Side chain replacements in a ferredoxin minibinder

The target is a ferredoxin from Bacteria candidate phyla.

Target sequence: MAEDNKQEVRKADSKFSKVEIDQSLCIGAASCVAVAPDMFELNAENKAYVKNQNGADDDTVMLAAKSCPVLAIKVYGRDGKQMFPE

Starting binder sequence: PRFRFRLRNPENAREVFEEVREEFREFAERSGEEMRRAFEALSAVGEENPEKAAEAMMRTIDRFAAYQ

The two are predicted to dock like this:
Amino acid sequence: MAEDNKQEVRKADSKFSKVEIDQSLCIGAASCVAVAPDMFELNAENKAYVKNQNGADDDTVMLAAKSCPVLAIKVYGRDGKQMFPE
Amino acid sequence: PRFRFRLRNPENAREVFEEVREEFREFAERSGEEMRRAFEALSAVGEENPEKAAEAMMRTIDRFAAYQ
């Protein structure tokens, strides 16, 4: 079985191709980690990053993205367009 | 911080979450749409994990207040 690259791309059955964090916007609130601890983590600089693109289902991804008070979490659709924030 | 010791005891977690949630709600009313959205998302976390939600809410208030 080819391993899923958990850190780089989401599985094909997800509505989203990728989730990214704009670390220049991130203020270290860690709301995304609280919502999806298997997907997000804080680095040593208190900036969030995606440790596992498949660590949360699509609904949980959207909850995490909406939880960010500075809208640093970007959610991309399969067509490559940013779906959140709009 | 005001709630951190109380959160170490799981029996307090729901009570502390409710108190922090009220503080967050009041803060979000002064802060705008993004914080209101954050309030709703973290409240949903708190339905199943009050300790985690309370910690995230306290941290979010502190970081957002310093950000402004």
């Amino acid at each position: 079985m080819a391993e899923d690259n958990k850190q780089e791309v989401r599985k094909a059955d997800s509505k989203f191709s990728k989730v990214e964090i704009d670390q220049s916007l991130c203020i270290g609130a860690a709301s995304c980690v609280a919502v999806a601890p298997d997907m997000f983590e804080l680095n040593a600089e208190n900036k969030a990053y995606v440790k596992n693109q498949n660590g949360a289902d699509d609904d949980t991804v959207m909850l995490a993205a909406k939880s960010c008070p500075v809208l640093a979490i970007k959610v991309y659709g399969r067509d490559g367009k940013q779906m959140f924030p709009e | 911080p005001r709630f951190r010791f109380r959160l170490r005891n799981p029996e307090n977690a729901r009570e502390v979450f409710e108190e922090v949630r009220e503080e967050f709600r009041e803060f979000a009313e002064r802060s705008g749409e993004e914080m209101r959205r954050a309030f709703e998302a973290l409240s949903a976390v708190g339905e199943e994990n009050p300790e985690k939600a309370a910690e995230a809410m306290m941290r979010t208030i502190d970081r957002f207040a310093a950000y402004q």

Every structure here, and every verdict on whether a change helps, harms or preserves binding, is computed rather than measured.

With the starting binder as the baseline, what does R59L do? The binder's R59, on helix 4, hydrogen-bonds to the target's G28 backbone and to N46, and rests against A29. The design is a far poorer predicted binder, with no reliable placement on the target. Leucine's side chain cannot donate hydrogen bonds, so the loss of those polar links is the likely cause.

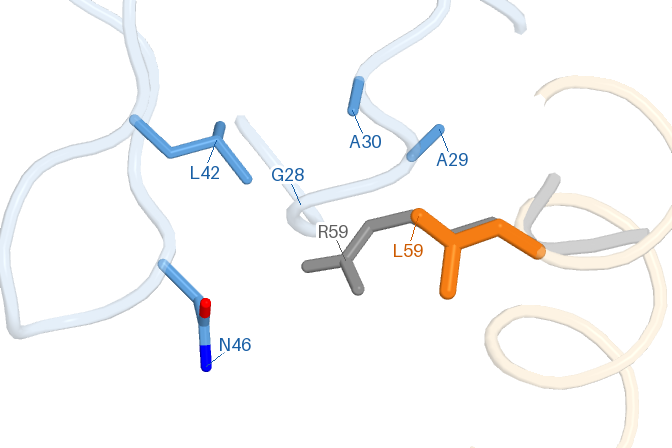
R59L beside target G28, A29 and N46, with the old side chain gray, the new one orange and target residues blue. Here and below, any dashes link polar atoms that lie close in one sampled model; the description keeps to bonds found in a majority of the models.

On binder helix 3, M35 lies against the target's P69. How does M35I fare? Predicted affinity is lower, and the isoleucine's contacts are uncertain. Both residues are nonpolar, but flexible methionine may settle against the proline ring in a way that the shorter, branched isoleucine cannot.

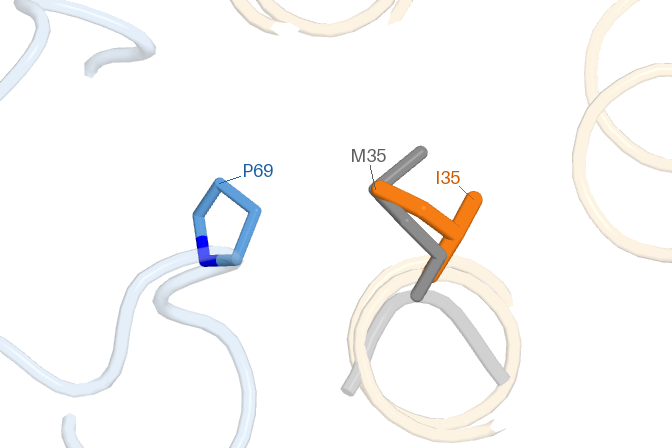
M35I shown with the target's P69.

A turn along the same helix, A38 touches the target's S67. What follows from A38G? This design ranks far lower, and its bound arrangement is unresolved. Glycine removes the methyl group that meets the target and also tends to loosen a helix. Either effect could contribute.

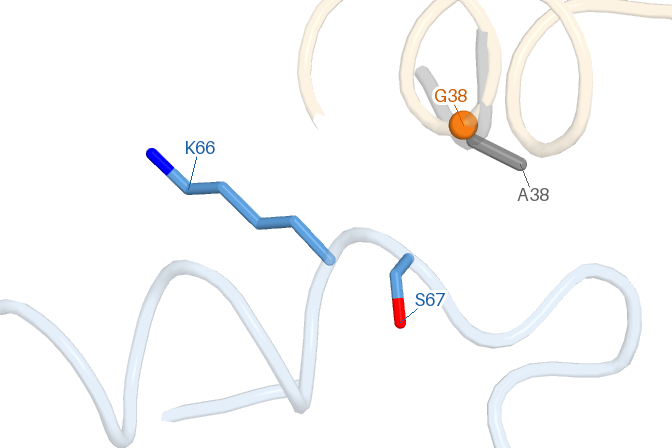
A38G near target residues K66 and S67.

Back at the binder's R59, with its hydrogen bonds to target G28 and N46, what about R59Y? The replacement is predicted to diminish binding sharply, and no dependable complex emerges. Tyrosine can donate a hydrogen bond, yet it serves poorly, as leucine does. The site probably depends on the reach and geometry of arginine's guanidinium group.

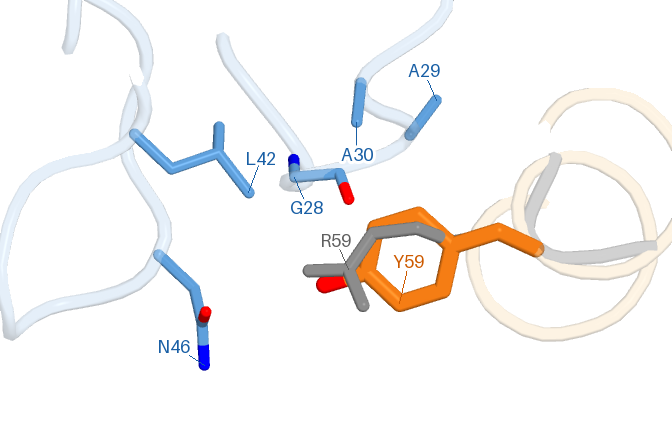
R59Y with target G28, A29 and N46 among the residues drawn.

Near the end of binder helix 4, Y67 leans on the target's I27 and V70. What happens with Y67F, which keeps the ring and drops the hydroxyl? Predicted affinity is much lower, and the new ring cannot be placed with confidence. The hydroxyl seems to matter, although the tyrosine's modelled contacts do not show why.

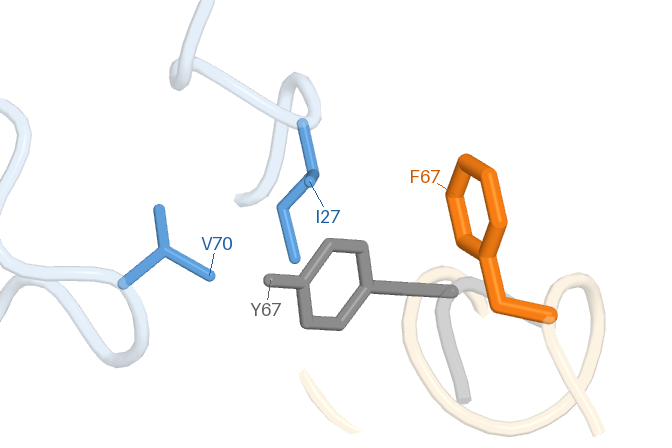
Y67F alongside the target's I27 and V70.

R37, on binder helix 3, lies against the target's K66. Where does R37K rank? Far lower than the baseline, and without a trustworthy model of the complex. Lysine retains the positive charge, so arginine's length or shape may be what counts, but the contact with K66 hardly explains so large an effect.

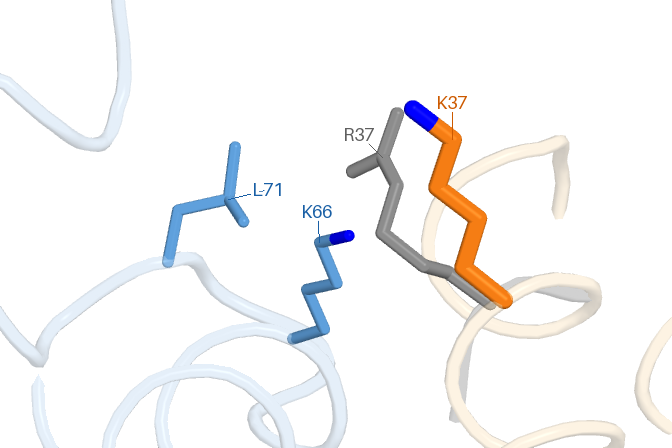
R37K with target K66 and L71.

Also on helix 3, the binder's A41 meets the target's L63 and S67. What would you expect of A41S? It is a much poorer predicted binder, whose position on the target remains unclear. A plausible reason is that a hydroxyl beside a leucine gives up contact with water without finding a good partner in return.

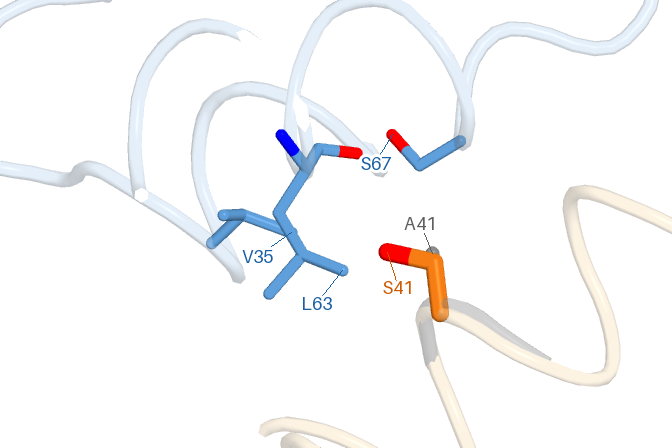
A41S and the target's V35, L63 and S67.

The binder's K52, on helix 4, touches the target's A34. How does K52F compare? Its predicted affinity is far lower, and no firm contacts can be assigned. A rigid ring may fit badly where a flexible chain lay, or the lost charge may matter. This design cannot separate those possibilities.

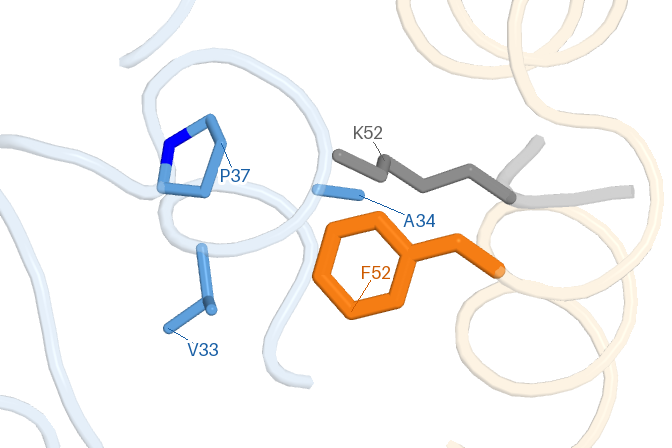
K52F near target V33, A34 and P37.

Further along that helix, T60 contacts the target's A29 and P69. What is the effect of T60A? It is predicted to diminish binding greatly, leaving the interface ill defined. Alanine lacks both the hydroxyl and the branching methyl of threonine, and may leave this part of the interface underfilled.

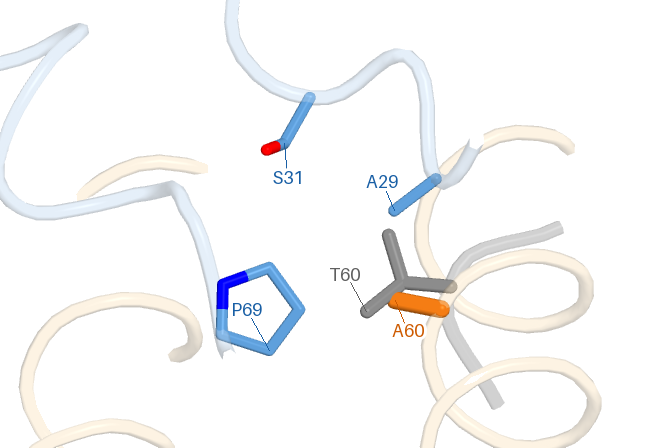
T60A with the target's A29, S31 and P69.

A56, also on binder helix 4, only grazes the target's A29 and A34. What does the larger side chain of A56L bring? The design ranks far lower and has no convincing bound structure. Light contact need not mean spare room: leucine may collide with the target or disturb the binder's own helices.

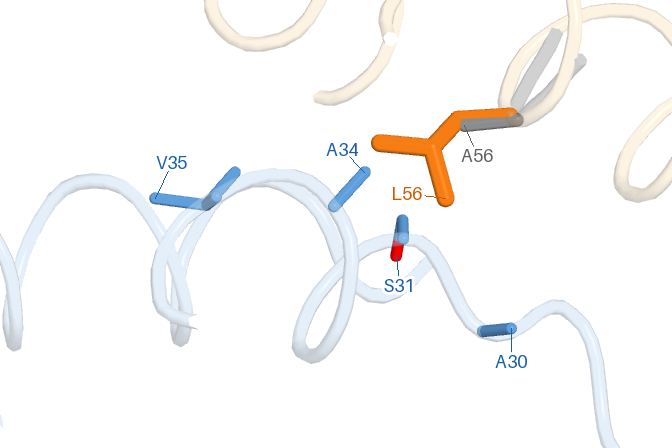
A56L amid target A30, S31, A34 and V35.

Return to the binder's Y67, against target I27 and V70. How does the aliphatic replacement Y67I do? It is a poorer predicted binder, though the drop is smaller than with phenylalanine. Its contacts are unresolved, so that difference goes unexplained. Both replacements lack the hydroxyl, which suggests that nonpolar bulk alone is insufficient here.

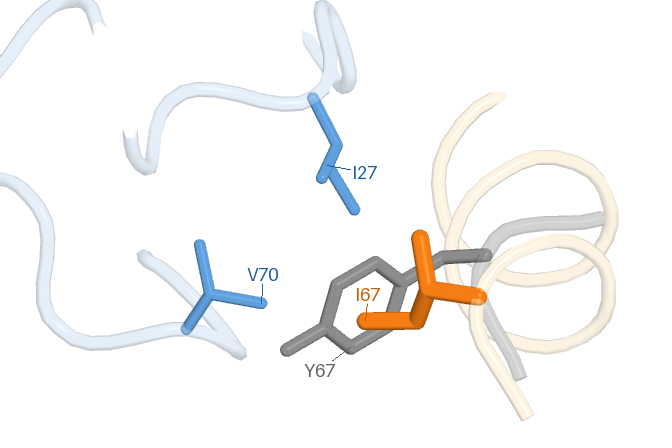
Y67I next to target I27 and V70.

And if the binder's A41, facing target L63 and S67, undergoes A41V? Predicted affinity is higher, and this design becomes the baseline. Valine touches the same target residues, while elsewhere the binder's R63 loses contact with target A29. Taken with the serine result, this suggests a site that prefers nonpolar atoms and has room for more of them than alanine supplies.

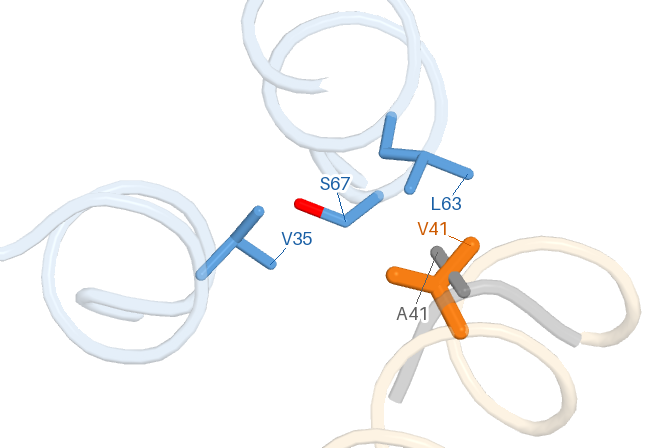
A41V with target V35, L63 and S67.

With V41 in place, the binder's A38 still rests on the target's S67. What comes of A38L? It is predicted to boost binding and is carried forward. Leucine keeps S67 and also reaches the target's S31 and P69, probably filling space that alanine, and glycine still more, leaves empty. Other contacts shift too: binder K52 gains target P37, while binder E34, R37 and T60 part from target L71, K66 and P69, respectively.

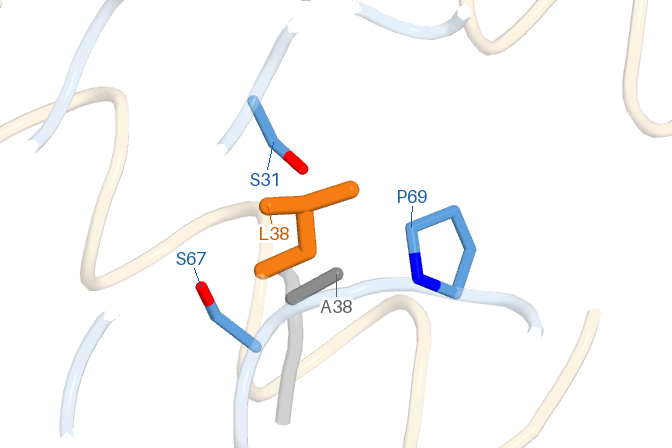
A38L beside the target's S31, S67 and P69.

In this baseline, F64 on binder helix 4 sits against the target's I27 and P69. What does adding a hydroxyl through F64Y do? The design is a better predicted binder, so Y64 joins L38 and V41 in the baseline. Tyrosine has the same partners, and the contacts therefore do not account for the gain. Its hydroxyl might suit a partly exposed position while the ring preserves the packing.

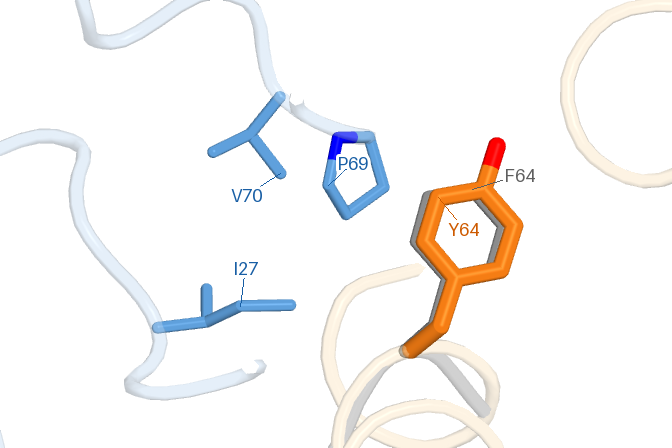
F64Y with target I27, P69 and V70.

On binder helix 3, L42 presses against the target's S31. How does L42Y turn out? It ranks far lower, with no credible placement on the target, and leucine stays. Although tyrosine could in principle hydrogen-bond to a serine, its long, rigid ring may be too much for the space available.

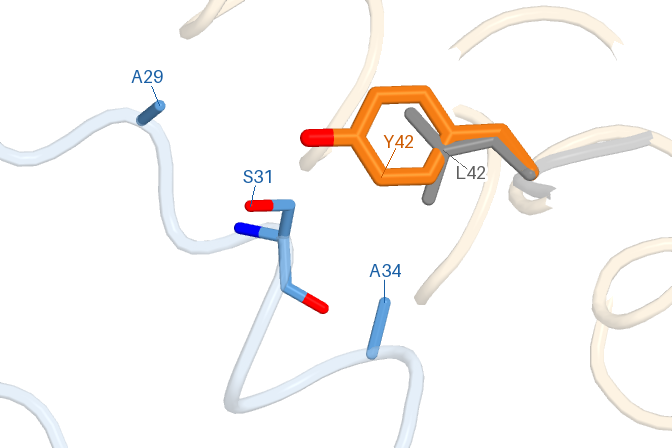
L42Y near the target's A29, S31 and A34.

E26, on binder helix 2, makes no consistent contact with the target. What does shortening it with E26D do? Predicted affinity is essentially unchanged, and the baseline keeps its glutamate. Aspartate likewise has no lasting target partner, and preserving the charge away from the interface presumably disturbs little.

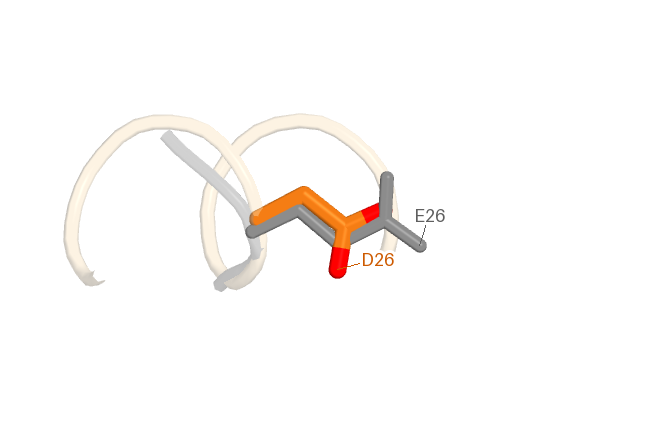
E26D on the binder, with no target residue near enough to be drawn.

The best design of the series is thus A38L+V41's combination with Y64, written in full as A38L+A41V+F64Y. It is a far better predicted binder than the start, and its interface is modelled with confidence.

Final binder sequence: PRFRFRLRNPENAREVFEEVREEFREFAERSGEEMRRLFEVLSAVGEENPEKAAEAMMRTIDRYAAYQ

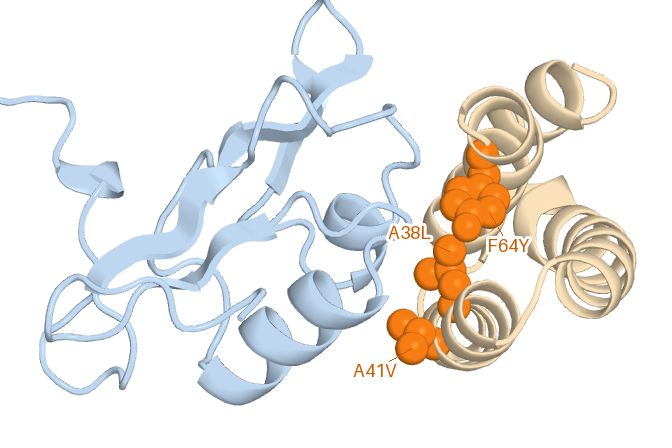
The whole final complex, with the target pale blue, the binder pale orange and the side chains from A38L+A41V+F64Y as orange spheres.

So what does this target want from a binder? Along binder helix 3, the predictions favor nonpolar side chains of well-matched size: methionine at 35 against target P69, leucine at 38 against S67 and P69, valine at 41 against L63 and S67, and leucine at 42 against S31. The binder's V45 extends that surface to target A34 and V35, though no replacement tests it.

Along helix 4, they favor side chains that pair packing surface with a polar tip. Arginine at 59 hydrogen-bonds to the target's G28 backbone and N46, and the untested arginine at 63 to the target's I27 backbone. Tyrosines at 64 and 67 cover the target's I27, P69 and V70, while lysine at 52 lies along target V33 and A34.

The predictions disfavor removing the binder's arginine at 59 or its hydroxyl at 67, trimming positions 38 or 60, placing serine at 41, and putting bulkier residues at 42, 52 or 56. Even mild-looking exchanges at 35 and 37 rank lower in the starting binder. Added nonpolar bulk is favored specifically at 38 and 41, where the target appears to have room for it.